The target was a coat protein from Leviviricetes.

Target sequence: MALSDNISLNDAAAASQTFNLVSSSGNQRDRFDIASTLAAPRTFIIRHEQIGKGAQRADRHNLLFKKIADDANLVPQTCQVSVVITVPRDVAVAAEVDDLIAFTKNFLANSTYVTQLLRGES

Starting binder sequence: NNYTRAEIKQLIRAYAKRSGSPDVIEIIASEEMADAFAQLLQFLVENGLVKGASDRHIRRFLRMEVDQQVDEPDPVKDALAEVLFEVLMRLVQ

Structure prediction before any mutation:
């Protein structure tokens, strides 16, 4: 089973945006927000890789959201948000990743925390 | 619209050979890579994303996609992006 070719996600205004599958290669799928343009594209990439050796083997999952747009001086500016999830092959330790994902979700869902984060607070 | 995925792959390989870049030719010799880039170009044509877009924005997007798919030095990525641009322009003429 694979993720759907087209993935819909709500933006910050709770409007649904659909990222259509653009291309697939090996363990990577690149998607494009069909409501965006090539002048100001919004993309979503999911990539999987195996890392490490022997007992240190792990799976790495990369999510990358990116937006490029020209500023008022026609200089391209890039926004991006990425999530990197590393899961060891050991089944018992791999289960710990669920809490880490939940913490990430809950932190980002708190608009006050996000505002503080983007202001440079730690 | 009038080109199949297989025809687009053939065009990519032909334009890669015409470029004279051994590195670009080697990248596109991979069936997986050729198919991924053909899929990309087909997507852009079929969804009408090329219409109304400037050459600068098309080239930037293609270069961005190359950067995400290919782990090569910048000159190789630039050459590959130019091959894809030339094929895309052929597809939409």
């Amino acid at each position: 089973m694979a993720l759907s070719d087209n993935i819909s996600l709500n933006d910050a205004a709770a409007a649904s945006q659909t990222f259509n599958l653009v291309s697939s290669s090996g363990n990577q799928r690149d998607r494009f927000d069909i409501a965006s343009t090539l002048a100001a594209p919004r993309t979503f990439i999911i990539r999987h890789e195996q890392i490490g050796k022997g007992a240190q083997r792990a799976d790495r999952h990369n999510l990358l959201f990116k937006k490029i747009a020209d500023d008022a001086n026609l200089v391209p500016q890039t926004c991006q948000v990425s999530v990197v999830i590393t899961v060891p092959r050991d089944v018992a330790v791999a289960a710990e990743v669920d809490d880490l994902i939940a913490f990430t979700k809950n932190f980002l869902a708190n608009s006050t925390y996000v505002t503080q984060l983007l202001r440079g607070e730690s | 619209n009038n080109y199949t995925r297989a025809e687009i792959k053939q065009l990519i390989r032909a334009y890669a050979k015409r470029s004279g870049s051994p590195d670009v030719i080697e990248i596109i010799a991979s069936e997986e890579m050729a198919d991924a880039f053909a899929q990309l170009l087909q997507f852009l044509v079929e969804n009408g994303l090329v219409k109304g877009a400037s050459d600068r924005h098309i080239r930037r997007f293609l270069r961005m996609e190359v950067d995400q798919q290919v782990d090569e030095p910048d000159p190789v990525k630039d050459a590959l992006a130019e091959v894809l641009f030339e094929v895309l322009m052929r597809l939409v003429q």

All structures and effects on binding described here were predicted by a computer model, not measured in a laboratory.

## Round 1: E32Q, M33I, Q68E

With these swaps, the binder underperformed the starting design in silico. Binder Glu32 had rested on target Ser25 and hydrogen-bonded to the Gly26 backbone, but glutamine only grazed them. Position 33 made little contact either way. Glu68 stayed against target Ile45 and bonded to Gln28 and Lys66, while neighbouring binder Gln69 lost its bonds to target Ser25 and Asp30. The lost bonds may explain the decline, though no single swap could be blamed.

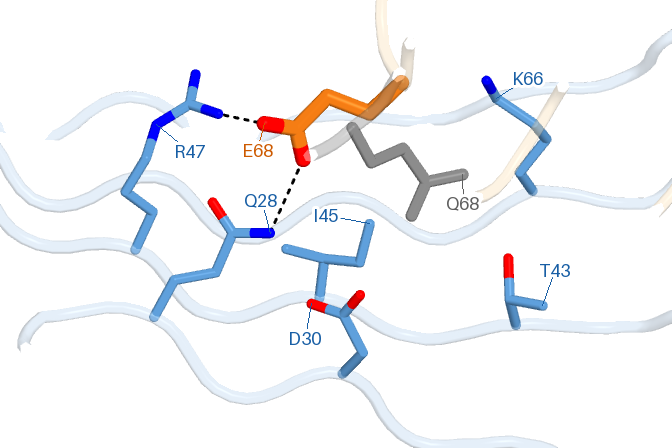
Q68E near target Gln28, Ile45 and Lys66, with the old side chain gray, the new one orange and target residues blue. These views use one predicted model apiece and draw its polar contacts as dashes; the description keeps to bonds found in a majority of the models.

## Round 2: A36D, F43L, L49P

By the model, this variant was far less likely to bind, and it could not be placed reliably on the target. Binder Phe43 had covered target Asn20, Leu21, Val22 and Phe32, while Leu49 had touched Phe32 and Leu38. Shrinking the first and making the second a proline plausibly disrupted this greasy contact. The new charge at position 36, near target Ser23 to Ser25, may also have hurt.

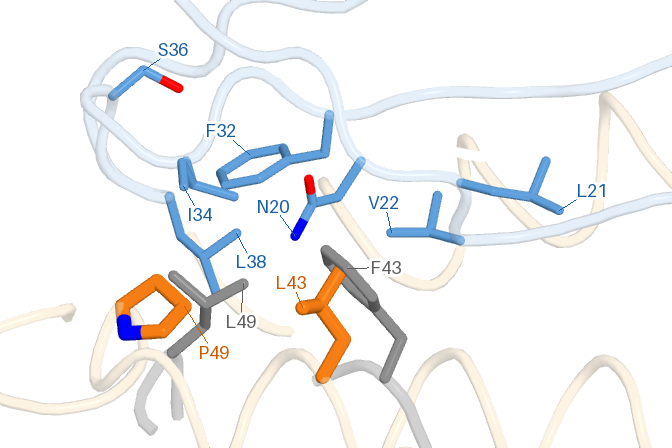
F43L and L49P near target Val22, Phe32 and Leu38.

## Round 3: E65D

Predicted affinity was lower with E65D. Binder Glu65, in the fourth helix, had sat near the like charge of target Asp30. Aspartate no longer did, and formed a backbone hydrogen bond with target Lys66. However, binder Gln68 lost its hold on target Gln28 and Ile45, suggesting that the helix had settled less favorably.

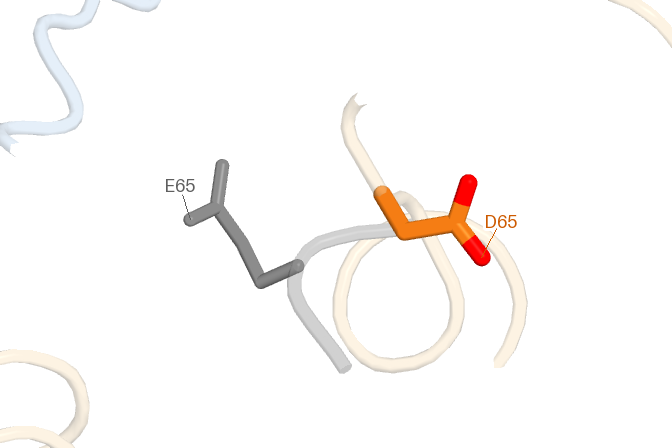
E65D, with the old binder laid onto the new pose.

## Round 4: A36F, Q39Y, F61W

This trio underperformed badly in silico, leaving no trustworthy binding arrangement. Binder Ala36 had skimmed target Ser23 to Ser25, Gln39 had bonded to the Ser24 backbone, and Phe61 had nestled against Phe32, Leu38 and Pro41. Every replacement was larger, so crowding was a plausible cause.

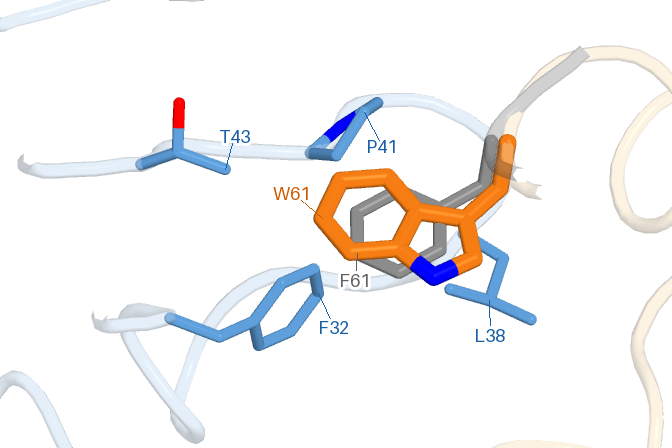
F61W beside target Phe32, Leu38 and Pro41.

## Round 5: Q69F

Predicted affinity was essentially unchanged by Q69F. Binder Gln69 had hydrogen-bonded to target Ser23, Ser25 and Asp30. The ring instead lay across these residues, Ser24 and Gln28, apparently making up for the lost bonds. The starting binder remained the best design so far.

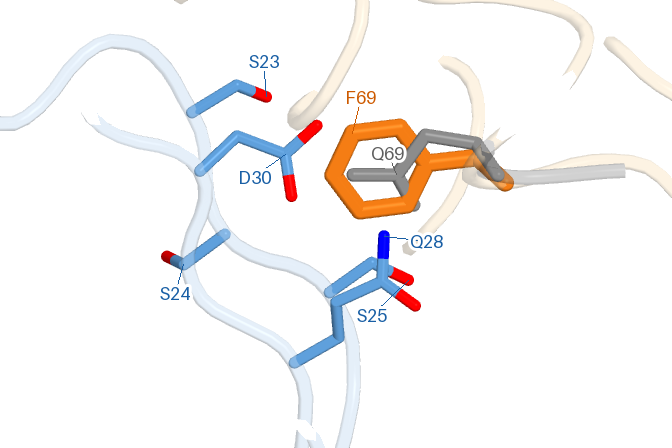
Q69F among target Ser23, Ser25, Gln28 and Asp30.

## Round 6: E31D, Q68N, Q69R

Together these swaps outperformed the starting binder in silico, and all were carried forward. Binder position 31 had no lasting target contact before or after, and Asn68 preserved the contacts with target Gln28 and Ile45. Arg69 kept the bonds to target Ser23 and Ser25, reached the backbones of Ser23 and Gln28, and formed a salt bridge with Asp30. Its long, positive side chain seemed suited to this polar site, although this round could not separate the swaps.

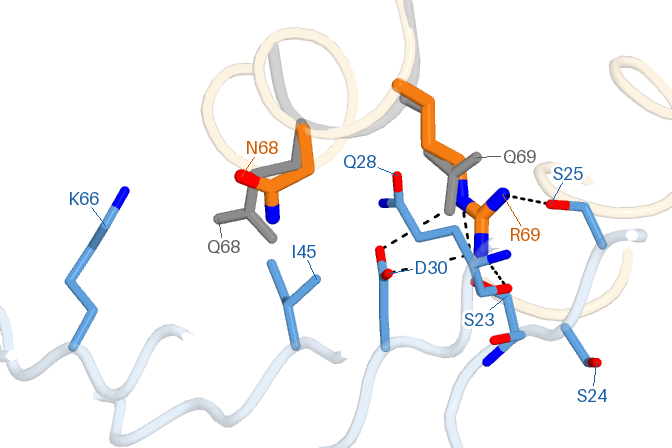
Q69R and Q68N near target Ser23, Ser25, Gln28, Asp30 and Ile45.

## Round 7: N68Q

Restoring glutamine left the binder about as likely to bind, by the model. Either amide at binder position 68 lay against target Ile45 and allowed the backbone bond with Gln28. Q68N had therefore probably contributed little to the previous gain. Asn68 was retained.

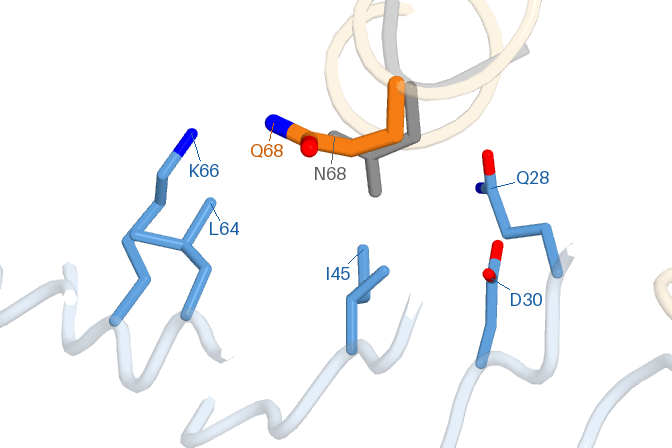
N68Q beside target Gln28 and Ile45.

## Round 8: E65M

Predicted affinity was higher with E65M, and this variant became the best design so far. Binder Met65 rested against target Asp30, where glutamate had brought a like charge. Nearby, binder Ala36 and Leu40 gained backbone bonds to target Ser23 and Val22, while some contacts with Leu21, Ile34 and Leu38 faded. Since aspartate had fared worse here, the likely benefit was a neutral side chain long enough to fill the space.

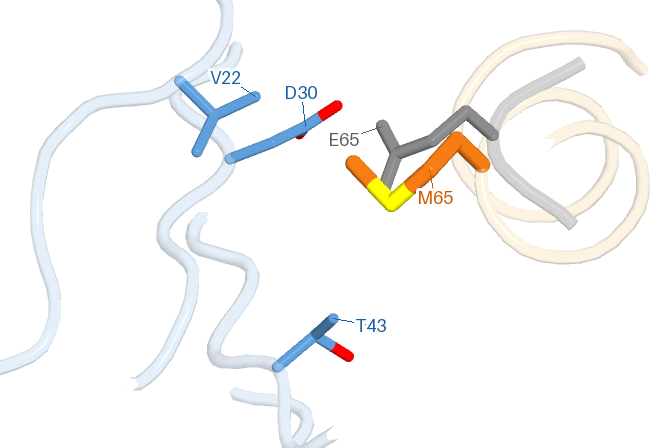
E65M near target Val22, Asp30 and Thr43.

## Round 9: R69H

Histidine made the binder far less likely to bind, by the model. Binder His69 still hydrogen-bonded to target Asp30, but the salt bridge and the bonds to Ser23, Ser25 and Gln28 were gone. Shorter and mostly uncharged, it apparently could not span the site as arginine had.

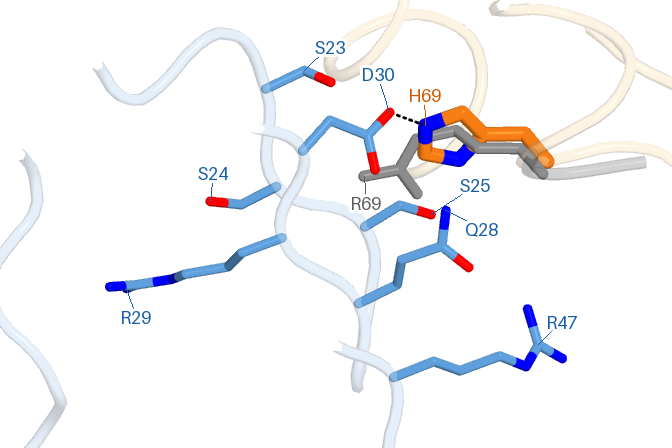
R69H near target Ser23, Ser25, Gln28 and Asp30.

## Round 10: L91A

L91A performed on a par with the best design so far in silico and was not kept. Binder position 91, in the last helix, had no sustained target contact with either residue. The recently gained backbone bonds to target Val22 and Ser23 vanished, suggesting that they mattered little.

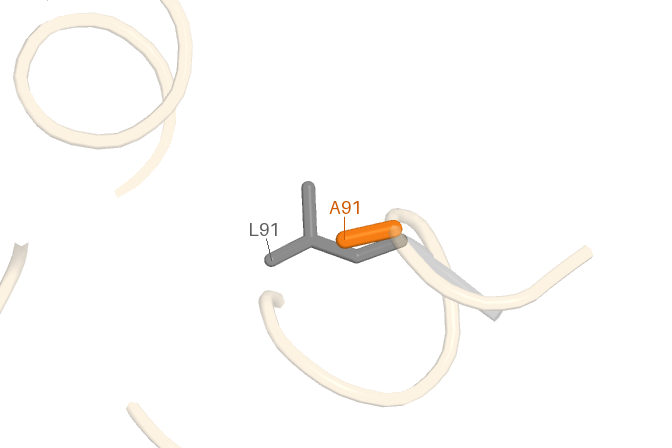
L91A, with no target residue close enough to be shown.

## Round 11: F43M

There was little change in predicted affinity with F43M. Binder Phe43 had touched target Asn20, Val22 and Phe32, whereas methionine reached only Val22. The contacts did not explain this tolerance, though methionine is also sizeable and hydrophobic. Phe43 stayed.

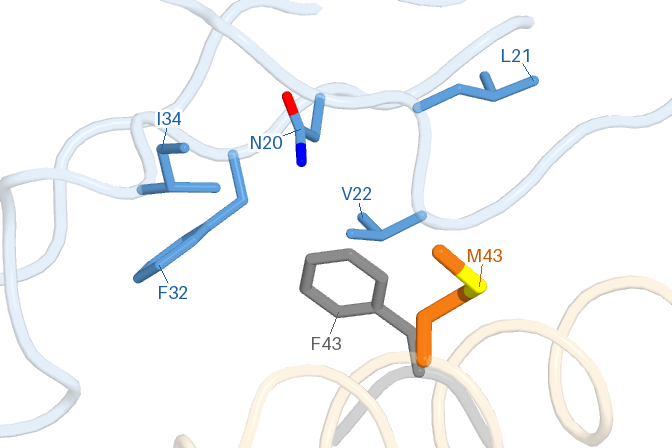
F43M near target Asn20, Val22 and Phe32.

## Round 12: R69Q

Returning to glutamine caused the binder to underperform by a wide margin in silico. Binder Gln69 bonded to target Ser25 and Asp30, but lacked arginine's salt bridge and its bonds to Ser23 and Gln28. This lone reversal supported Q69R as the main source of the gain in round 6.

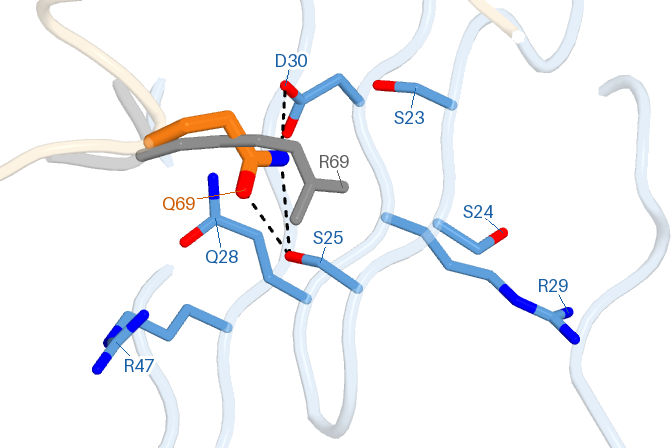
R69Q among target Ser23, Ser25, Gln28 and Asp30.

## Round 13: A53Q

By the model, A53Q made binding more likely, and it was carried forward. Binder position 53, in the loop before the fourth helix, touched target Leu38 both before and after. Binder Phe43 gained contact with target Ile34, while the backbone bonds to Val22 and Ser23 lapsed. Glutamine may have covered Leu38 more fully, but the contacts gave no clear explanation.

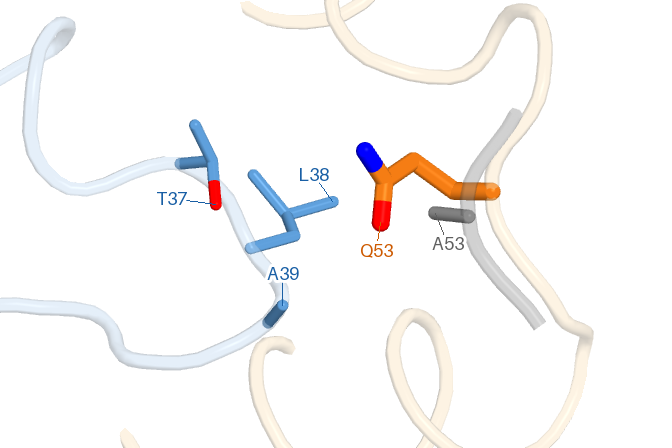
A53Q beside target Thr37, Leu38 and Ala39.

## Round 14: R69L

Predicted affinity was much lower with leucine. Binder Leu69 only brushed target Ser23, Ser25, Gln28 and Asp30, all of which arginine had engaged. Its short hydrocarbon side chain offered neither charge nor hydrogen bonds, and small gains at target Val22 and Ile34 evidently did not compensate.

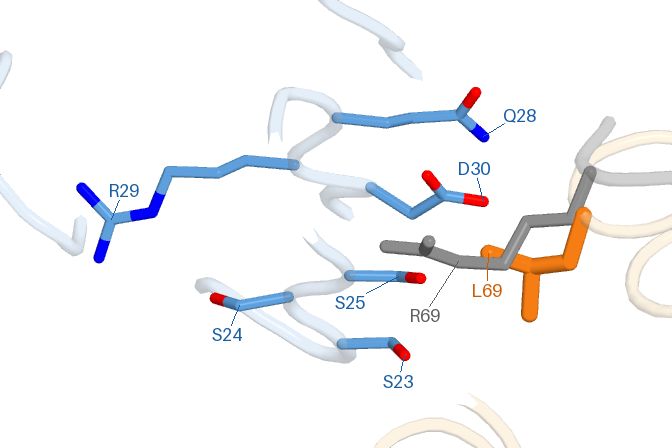
R69L near target Ser23, Ser25, Gln28 and Asp30.

## Round 15: R69Y

The tyrosine variant also underperformed heavily in silico. Binder Tyr69 hydrogen-bonded to target Ser23 and Asp30 and lay against Ser25 and Gln28, but arginine's salt bridge and its bonds to Ser25 and Gln28 were missing. That so well-connected a residue fell short suggested that positive charge mattered here.

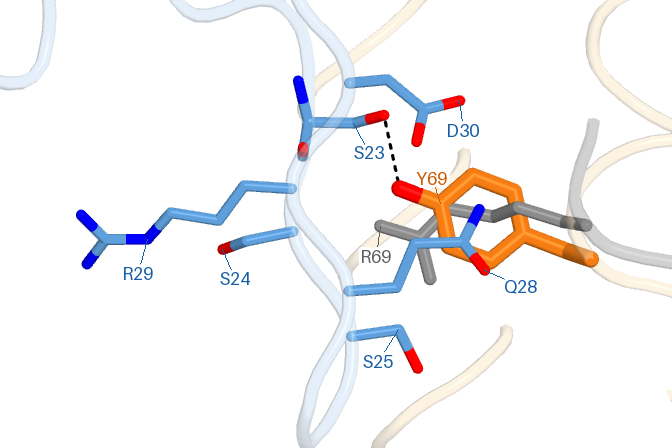
R69Y among target Ser23, Ser25, Gln28 and Asp30.

## Round 16: N47R, L49A, R69Q

This combination was far less likely to bind, by the model. Binder Arg47 leaned on target Ile34, which asparagine had only skimmed, while Ala49 gave up leucine's contact with target Phe32. Gln69 again lacked the salt bridge to target Asp30. Because R69Q alone had been very costly, the other swaps could not be judged.

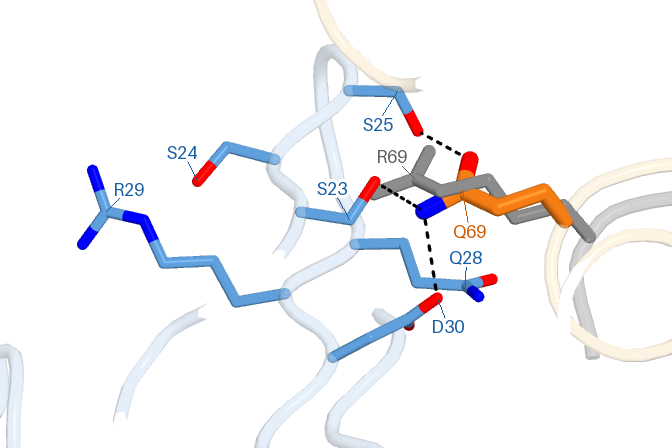
R69Q near target Ser23, Ser25, Gln28 and Asp30.

## Round 17: F43G, L44I, F61N

Predicted affinity was far lower, and no credible complex emerged. Binder Phe43, Leu44 and Phe61 had together covered the target's hydrophobic patch around Val22, Phe32, Ile34, Leu38 and Pro41. Removing both rings probably stripped away much of that cover, and glycine may have destabilized the third helix, though the individual effects were unresolved.

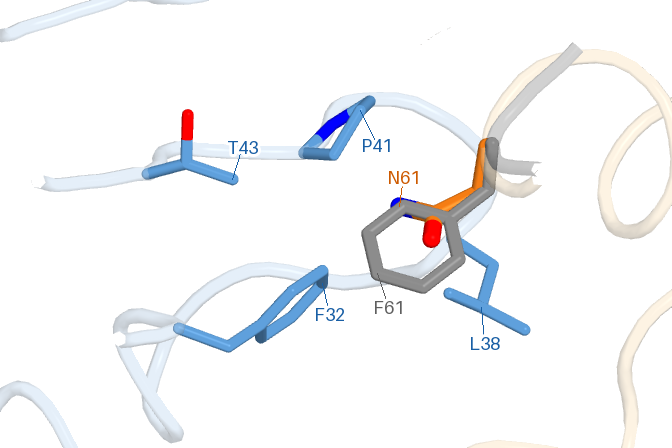
F61N beside target Phe32, Leu38 and Pro41.

## What the target wants

The best design overall came from round 13 and carried E31D, A53Q, E65M, Q68N and Q69R. It far outperformed the starting binder in silico, with a confidently predicted interface.

Final binder sequence: NNYTRAEIKQLIRAYAKRSGSPDVIEIIASDEMADAFAQLLQFLVENGLVKGQSDRHIRRFLRMMVDNRVDEPDPVKDALAEVLFEVLMRLVQ

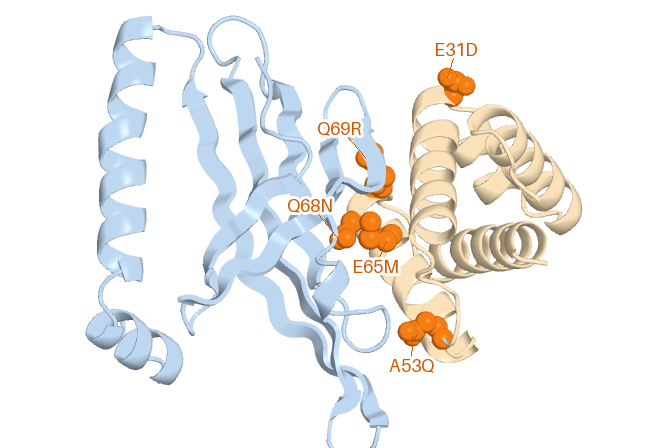
The final complex, with the target pale blue, the binder pale orange and side chains that differ from the start as orange spheres.

The predictions most clearly favored arginine at binder position 69, pairing with target Asp30 and hydrogen-bonding to Ser23, Ser25 and Gln28. Beside it, binder position 65 did best with a long, neutral methionine against target Val22 and Asp30. Position 68 accepted either amide, and glutamine was preferred to alanine at position 53, next to target Leu38.

Binder Leu40, Phe43, Leu44, Leu49, Phe61 and Met64 supplied the modelled hydrophobic contact, spanning target Val22, Phe32, Leu38, Pro41 and Ile68, with methionine tolerated at position 43. Binder Glu32 and Gln39 bonded to the target backbone at Gly26 and Ser24. Binder Arg56 and Arg60 formed salt bridges with target Asp70, though neither was varied.

The predictions argued against an acidic residue at binder position 65 and against replacing Arg69 with histidine, glutamine, leucine or tyrosine. They also disfavored combined swaps that shrank or enlarged the binder's central side chains, including Phe43 and Phe61.